Side-chain changes in a minibinder for an actinomycete PqqD family protein

The target is a PqqD family protein from Actinomycetes, possibly a single domain of it: MTMPYKLGQQFKFTQTEGGGVLLDLTKGEYWQLNELGALLVDRLSGGGLPRDVVEELAAAYPDSADRVDGDVRRLLDQLMGIGAIDHE

The starting design is a 92-residue minibinder: MRVEIKMPGFSPKEMKEVAEALKKIKGVKRVIKLKYIPFPDYKDPAFLEELEEYGIDPGADVNRLFISVESEEVKEKVEEVAKKVREEIRSQ

Here is the predicted structure of the unmutated complex.
């Protein structure tokens, strides 16, 4: 949560009206993200820390605040699992 | 014209079943399954409630179908058939 991440060299991230798309250039596969998942990827690409995103989302969506930390951790694991992000 | 059908909690086999049913509708050109990296949509509490009703983690399932259709009339038919087939699958 406190270390920076970077977009995997084989991936391209494109923001869309409804979220974003990760393109795996090696496999030619598309991965859709909703707006909030795309927000995480965008913040990480800009050098933001995952903990800052957790705080941002918890403040923006108080009714969901209790689950944000776990949700962000799960998203990071999934992104790392497909190679879309990696530790700097 | 495109129609989006959310498929919460559906397996790849079940999604294929719905997709094949929609392909049979006259005026449907293409049905595309999208891979999704799930994250809860805190902006859409009705959808989060729907996922909870099915016992699905909102962070785990946002699979959907995109359907290319020729007209608004075909769009309405697609939505009707998709609802019916999904209900039939869930009633098993």
């Amino acid at each position: 949560m406190t270390m920076p991440y970077k977009l995997g060299q084989q991936f391209k991230f494109t923001q869309t009206e409804g979220g974003g798309v990760l393109l795996d250039l090696t496999k030619g596969e598309y991965w859709q993200l909703n707006e909030l998942g795309a927000l995480l990827v965008d913040r990480l690409s800009g050098g933001g820390l995952p903990r800052d995103v957790v705080e941002e989302l918890a403040a923006a969506y108080p009714d969901s605040a209790d689950r944000v930390d776990g949700d962000v951790r799960r998203l990071l694991d999934q992104l790392m699992g497909i190679g879309a992000i990696d530790h700097e | 014209m495109r129609v989006e059908i959310k498929m919460p909690g559906f397996s790849p086999k079940e999604m294929k079943e719905v997709a094949e049913a929609l392909k049979k509708i006259k005026g449907v050109k293409r049905v595309i399954k999208l891979k999704y990296i799930p994250f809860p949509d805190y902006k859409d509490p009705a959808f989060l409630e729907e996922l909870e009703e099915y016992g699905i983690d909102p962070g785990a399932d946002v699979n959907r179908l995109f359907i290319s259709v020729e007209s608004e009339e075909v769009k309405e038919k697609v939505e009707e058939v998709a609802k019916k087939v999904r209900e039939e699958i869930r009633s098993q």

The site on the target has a strand portion, including Glu29, Tyr30, Trp31, Gln32 and Leu33, and a helical portion. There, nonpolar residues such as Leu36, Leu57, Val68, Val72 and Leu75 mix with charged ones such as Glu35, Arg67 and Asp71. Lys27, Asn34 and Tyr61 lie in loops.

All structures and binding outcomes here come from computer predictions of the interface, not from measurement. Each variant is built on and compared with the working design, the best so far. At first that is the starting design, which cannot be placed on the target with confidence.

Variant 1. Leu34 to Met in the binder's second strand comes with Asp41 to Phe and Tyr42 to Trp in the following loop. The result is a poorer predicted binder. The loop loses a charge and gains aromatic surface, but neither design docks reliably, so there are no contacts to explain the decline.

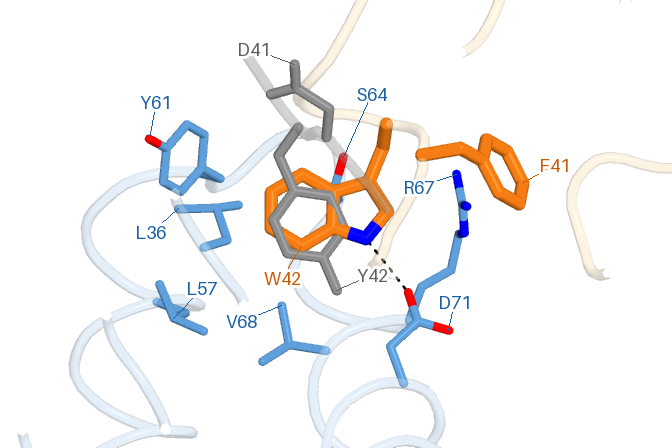
Tyr42 to Trp and Asp41 to Phe with target Leu36, Tyr61 and Asp71; in close-ups, old side chains are gray, new ones orange and target residues blue. Here and below, any dashes link polar atoms that lie close in one sampled model; some don't hold up in repeat predictions, and the text doesn't count them.

Variant 2. Three loop substitutions, Phe39 to Val, Tyr42 to His and Pro58 to Asn, give a poorer predicted binder. Two aromatic side chains shrink and a proline's restraint on the backbone goes. With the placement still uncertain, none can be singled out.

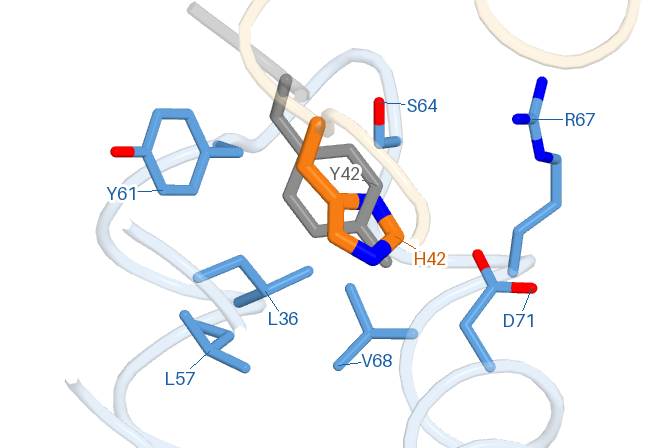
Tyr42 to His with target Leu36, Tyr61, Arg67 and Asp71.

Variant 3. With Pro40 to Val and Asp41 to Trp, the design is a poorer predicted binder. The loop becomes more hydrophobic and probably more flexible, yet no dependable interface appears. Nonpolar surface generally helps only when it meets a matching surface.

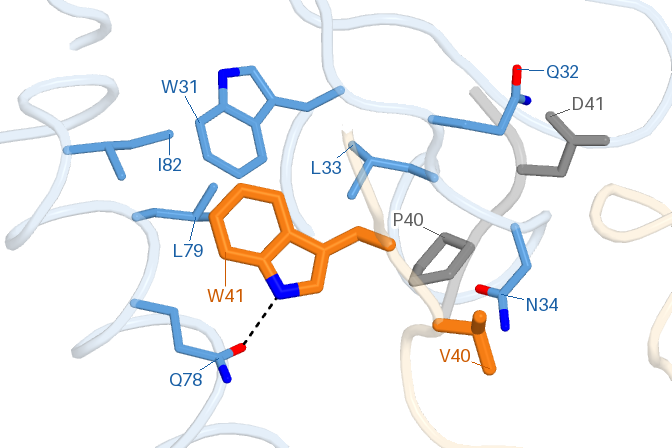
Pro40 to Val and Asp41 to Trp with target Trp31, Leu33 and Gln78, the old binder overlaid on the new pose.

Variant 4. Tyr36 to Phe and Ile37 to Val, both in the second strand, leave an about equally good predicted binder. These conservative changes remove just a hydroxyl and a methyl group. Docking remains unresolved, and the starting design is kept.

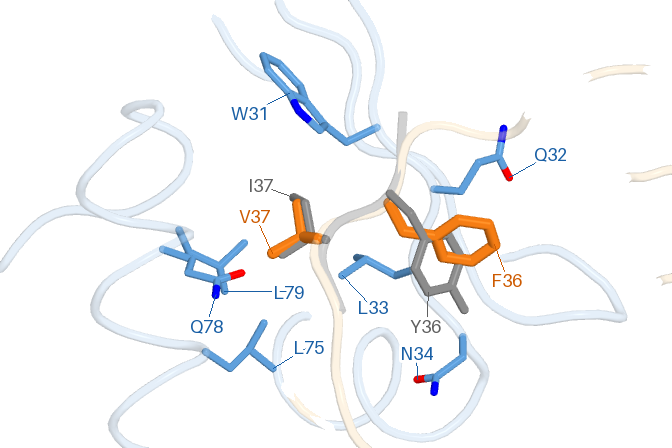
Ile37 to Val and Tyr36 to Phe with target Trp31, Gln32 and Leu33.

Variant 5. Pairing Pro40 to His with Tyr42 to Phe makes a poorer predicted binder. The loop gives up a rigid residue and a hydrogen-bonding hydroxyl, but without a trustworthy complex the cost of each is unknown.

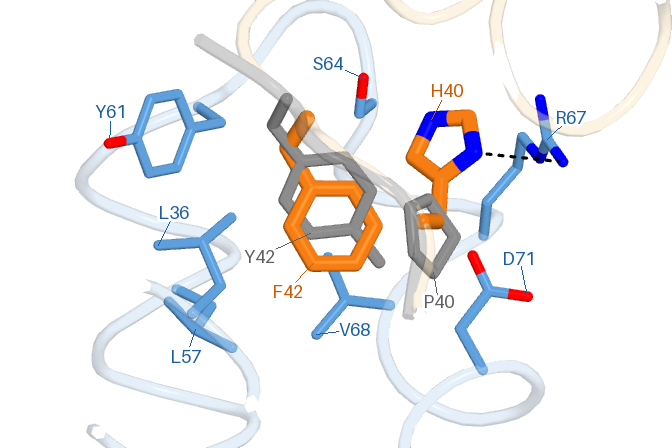
Tyr42 to Phe and Pro40 to His with target Leu36, Arg67 and Asp71.

Variant 6. Phe39 to Leu, Lys43 to Arg and Asp57 to Tyr, all in loops, produce a poorer predicted binder. Position 39 stays nonpolar and 43 stays positive, while 57 trades its charge for a ring. Again, no reliable contacts account for the result.

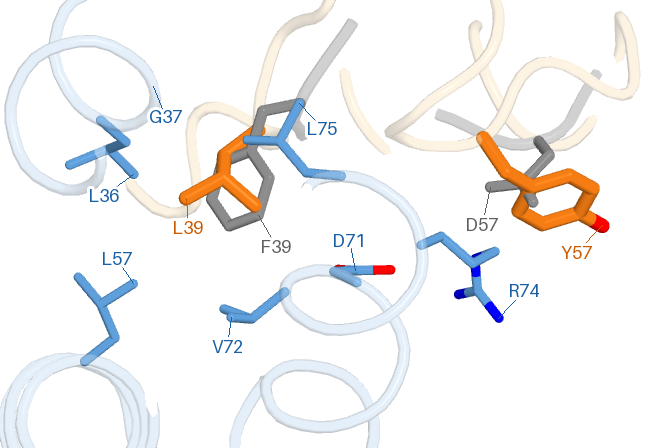
Phe39 to Leu and Asp57 to Tyr with target Leu36, Arg74 and Leu75.

Variant 7. Ile37 to Leu in the strand joins Pro38 to Gln and Lys43 to Tyr in the loop, and this is a poorer predicted binder. Leucine favors strands less than isoleucine does, and glutamine is more flexible than proline. The uncertain docking leaves these as guesses at a cause.

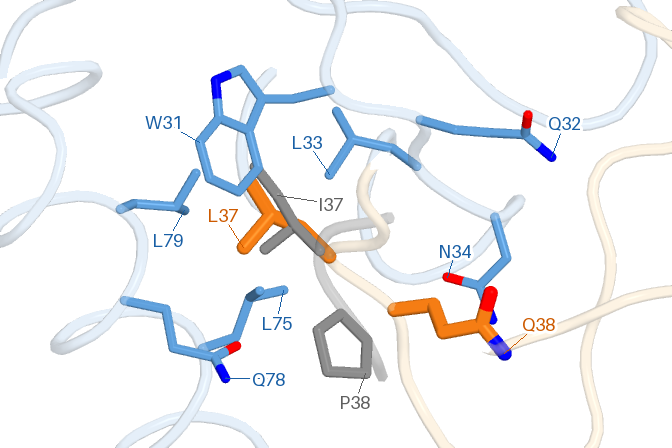
Ile37 to Leu and Pro38 to Gln with target Trp31, Leu33 and Gln78.

Variant 8. Lys35 to Tyr and Tyr36 to Asn, in the second strand, yield a far better predicted binder, which becomes the working design. A well-defined complex now appears. Tyr35 lies against target Glu29 and Trp31, and its backbone hydrogen-bonds to those of target Tyr30 and Gln32, pairing the two proteins strand to strand. Asn36 only grazes target Gln32. Tyrosine suits a strand and offers the tryptophan a broad face, so it plausibly anchors the pairing, though removing the ring at 36 may matter too.

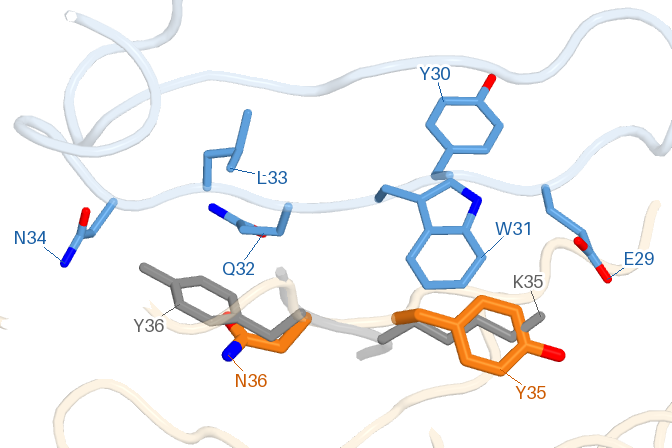
Lys35 to Tyr and Tyr36 to Asn with target Glu29, Tyr30, Trp31 and Gln32.

Variant 9. Glu49 to Lys in the second helix and Asp61 to Glu in a loop give a predicted binder of about the same quality. Position 49 has no lasting contact with the target in either form. The longer Glu61 reaches a hydrogen bond with target Gln32, which aspartate lacked, and binder Asp57 gains a salt bridge to target Arg74. Such polar contacts may add little because water competes for them. Neither substitution is kept.

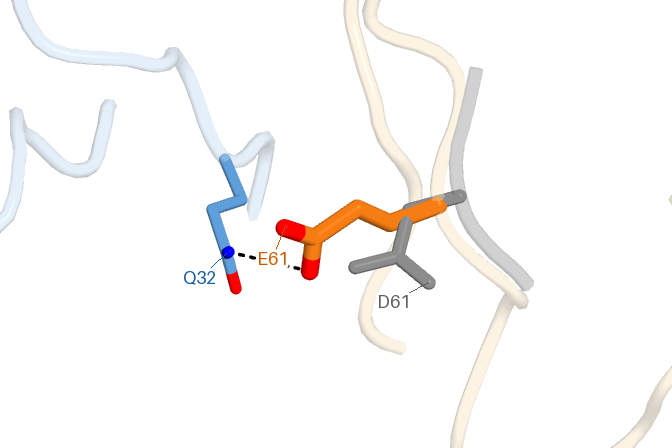
Asp61 to Glu with target Gln32.

Variant 10. The strand substitutions Lys33 to Ile and Leu34 to Val make a better predicted binder, and both are carried forward. The contacts do not explain the gain. Position 33 still rests on target Glu29 and shares a backbone hydrogen bond with target Tyr30, and position 34 still leans on Tyr30. Isoleucine and valine branch at the beta carbon and favor extended backbones, so together they may steady the pairing strand.

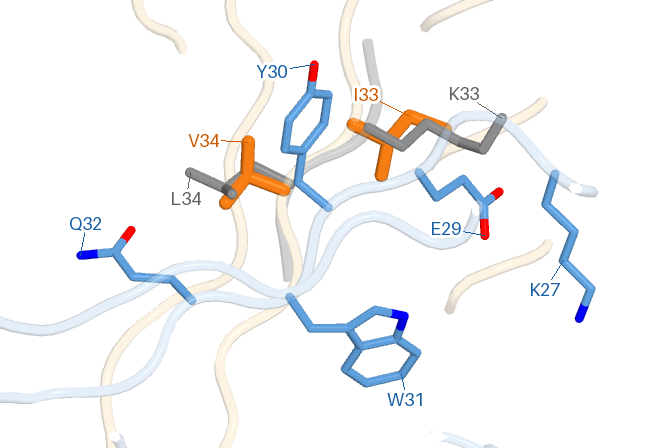
Lys33 to Ile and Leu34 to Val with target Glu29, Tyr30 and Trp31.

Variant 11. Ile33 to Val with Phe39 to Leu is a far poorer predicted binder. The complex is no longer well defined. Ile33 lay against target Glu29 in the paired strand. Phe39 nestled among target Leu36, Gly37, Leu57, Asp71, Val72 and Leu75, with a backbone hydrogen bond to target Asn34. Losing a flat ring from that largely nonpolar pocket seems the likelier cause, but the trim at 33 cannot be excluded.

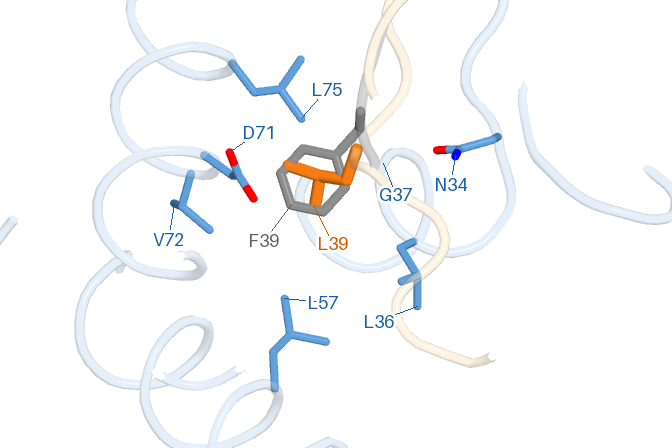
Phe39 to Leu with target Leu36, Leu57, Val72 and Leu75.

Variant 12. Combining Ile37 to Thr with Lys43 to Glu gives a far poorer predicted binder, whose placement becomes uncertain. Ile37 covered target Trp31, Leu33 and Gln78 while pairing its backbone with target Gln32, and threonine brings a hydroxyl to that mostly nonpolar patch. Lys43 formed a salt bridge with target Glu35, which a glutamate would repel. Either change could be responsible.

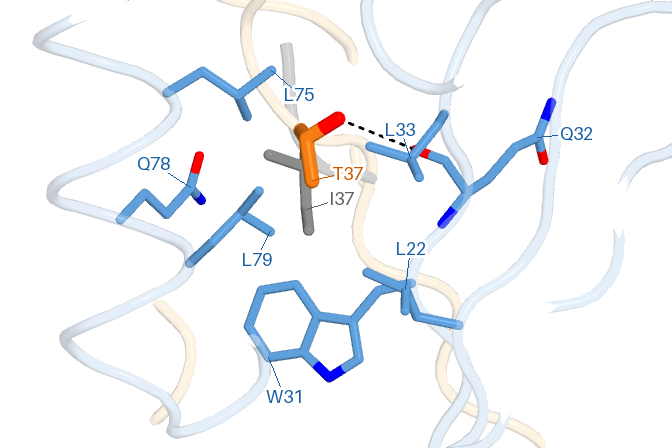
Ile37 to Thr with target Trp31, Leu33 and Gln78.

Variant 13. Tyr42 to Glu in the loop and Leu48 to Lys in the second helix result in a far poorer predicted binder. Reliable docking is lost. Tyr42 fitted among target Leu36, Leu57, Tyr61, Ser64, Arg67, Val68 and Asp71, hydrogen-bonding to the last. Glutamate removes the ring and would put negative charge near that aspartate. Leu48 only brushed target Ser64 and Arg67, although a lysine there could repel the arginine.

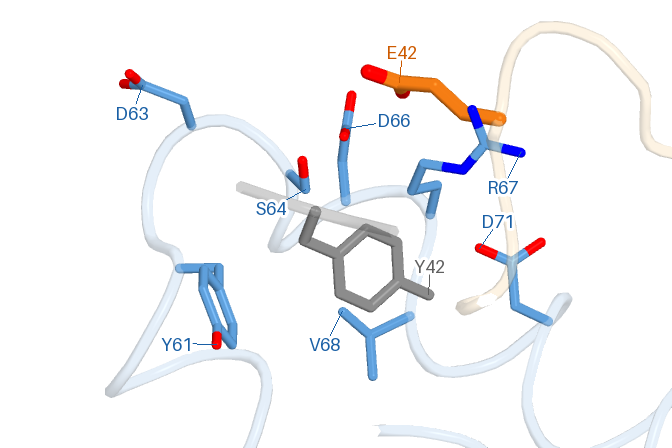
Tyr42 to Glu with target Tyr61, Arg67 and Asp71, the variant overlaid on the earlier design's pose.

Variant 14. Tyr42 to Arg, together with Pro58 to Gln, makes a far poorer predicted binder. Arginine could in principle pair with target Asp71, but it would also approach target Arg67, and no stable placement emerges. Pro58 made only glancing contact with Arg67, though it may shape its own loop. Since both charges have fared badly at 42, the pocket probably favors a neutral side chain.

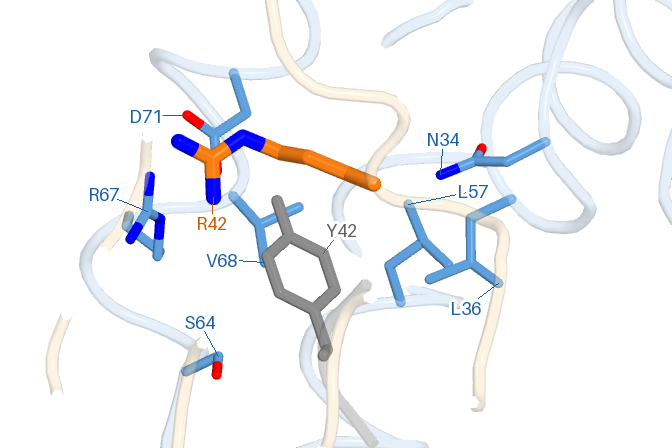
Tyr42 to Arg with target Leu36, Arg67 and Asp71, the variant overlaid on the earlier design's pose.

Variant 15. Lys16 to Arg in the first helix, Asp41 to Ser in the loop and Glu49 to Lys in the second helix give a better predicted binder. All three enter the working design. Arg16 keeps the lysine's salt bridge to target Glu29, while coming close to the like-charged target Lys27. Asp41 skimmed target Asn34 and Leu36, whereas Ser41 skims only Asn34. Position 49 stays clear of the target, and binder Tyr42 loses contact with target Leu57. These contacts show no obvious gain. The binder does become more positive, which may suit an acidic target, but no single substitution can take the credit.

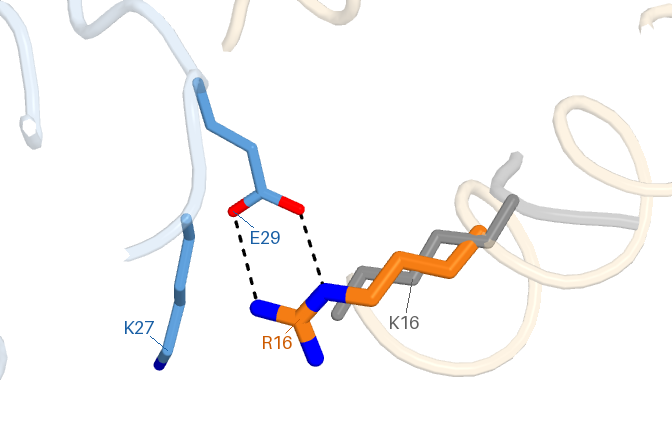
Lys16 to Arg with target Lys27 and Glu29.

Variant 16. With Arg16 to Gln and Pro40 to Arg, the design is a far poorer predicted binder and no longer docks convincingly. Glutamine cannot form Arg16's salt bridge to target Glu29. Pro40 sat against target Arg67 and Asp71, and replacing it brings a positive charge toward Arg67 and may loosen the loop that presents Phe39 and Tyr42. The two effects cannot be separated.

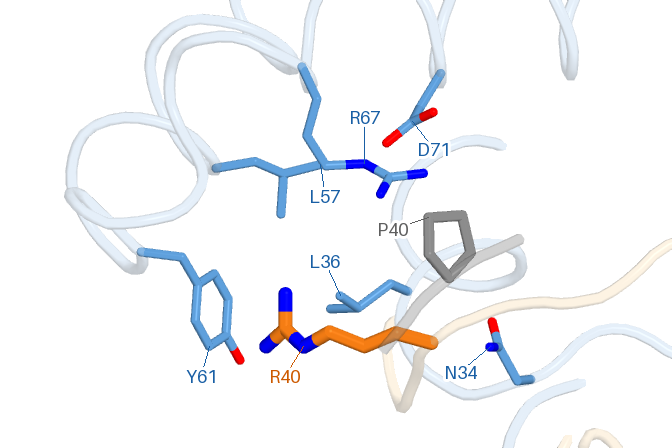
Pro40 to Arg with target Arg67 and Asp71, the variant overlaid on the earlier design's pose.

Variant 17. Ile32 to Asn in the strand and Phe39 to Thr in the loop produce a poorer predicted binder. Asn32 touches target Tyr30, as isoleucine did. Thr39 keeps the backbone hydrogen bond to target Asn34 and adds another, and binder Pro40 gains one too. Of the six residues that surrounded the phenylalanine, however, only target Leu75 remains in contact. The new bonds apparently do not repay the lost packing. They may help preserve the docking, which variant 11 lost with the larger leucine, but the accompanying substitutions differ.

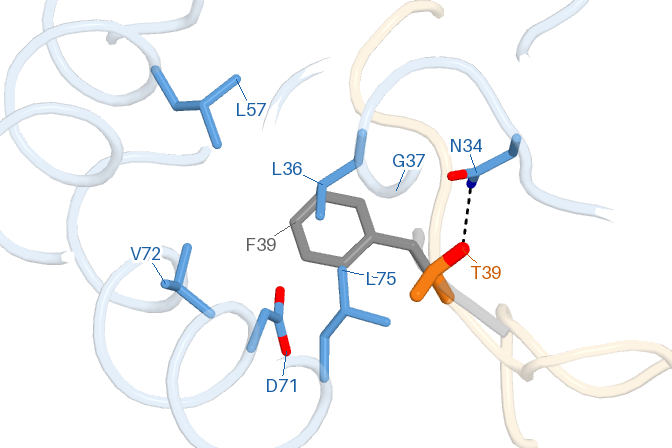
Phe39 to Thr with target Asn34, Leu36 and Leu75.

Variant 18. Arg16 to Trp, Tyr42 to Leu and Pro58 to Gln together give a far poorer predicted binder, with no dependable placement. Tryptophan forfeits the salt bridge to target Glu29. Leucine is neutral, but it lacks the tyrosine's ring and cannot hydrogen-bond to target Asp71, so neutrality at 42 may not be enough. Pro58, only lightly touching target Arg67, also changed in variant 14 and could contribute to both declines.

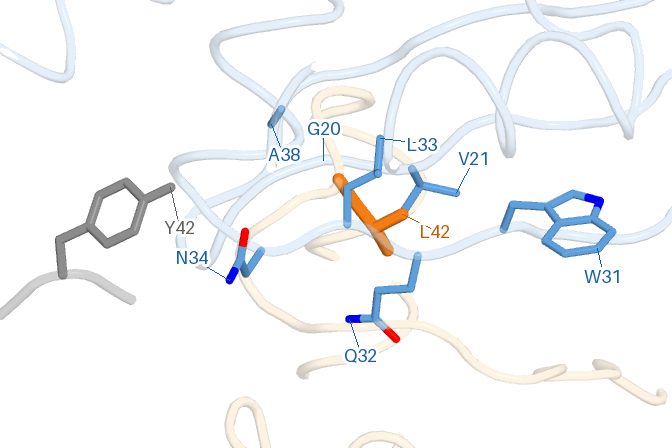
Tyr42 to Leu with target Trp31, Gln32, Leu33 and Asn34, the variant overlaid on the earlier design's pose.

Variant 19. Ile32 to Leu and Ile33 to Trp, both in the strand, leave a comparable predicted binder. Leu32 maintains the contact with target Tyr30. Trp33 retains the contact with target Glu29 and the backbone bond to Tyr30, and also reaches target Trp31. Binder Pro12 now meets Trp31 and binder Arg16 settles against Glu29, but Tyr35 loses both its packing and its hydrogen bond with Glu29. Gains and losses seem to cancel, and the working design stands.

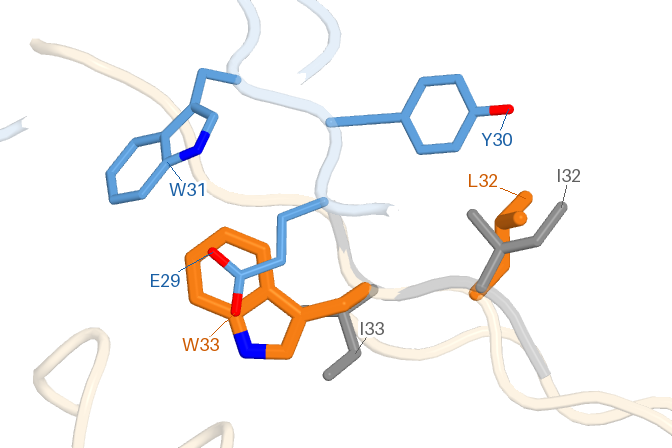
Ile33 to Trp and Ile32 to Leu with target Glu29, Tyr30 and Trp31.

The best design overall is variant 15, a far better predicted binder than the start, with a confidently modelled interface. It carries Arg16, Ile33, Val34, Tyr35, Asn36, Ser41 and Lys49.

Its sequence is: MRVEIKMPGFSPKEMREVAEALKKIKGVKRVIIVYNIPFPSYKDPAFLKELEEYGIDPGADVNRLFISVESEEVKEKVEEVAKKVREEIRSQ

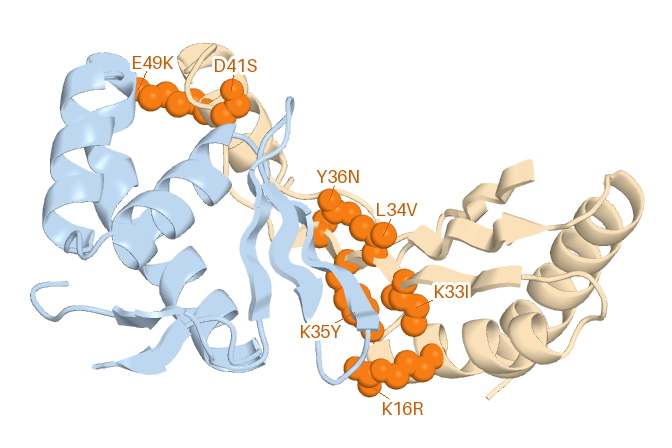
The final complex, with the target pale blue, the binder pale orange and side chains that differ from the start as orange spheres.

The predictions favor a binder that pairs a strand with target Tyr30 and Gln32, through backbone hydrogen bonds from binder positions 33, 35 and 37. Along that strand they favor branched residues at 33 and 34, tyrosine at 35 against target Glu29 and Trp31, and nonpolar isoleucine at 37 over target Trp31 and Leu33. Positions 32 and 33 also accept leucine and tryptophan together.

In the loop, they favor phenylalanine at 39 among the target's leucines, proline at 40, and tyrosine at 42, which combines packing with a hydrogen bond to target Asp71. Around this core, a positive residue at 16 meets target Glu29, and binder Glu52 pairs with target Arg67.

The changes to avoid are shrinking the ring at 39, putting charge or leucine at 42, making 37 polar, replacing Pro40, removing the charge at 16 and reversing it at 43. Each was tried only alongside other substitutions, so these cautions are inferences. Extra polar contacts appear to be a poor substitute for the paired strand and the two well-seated aromatic rings in the loop.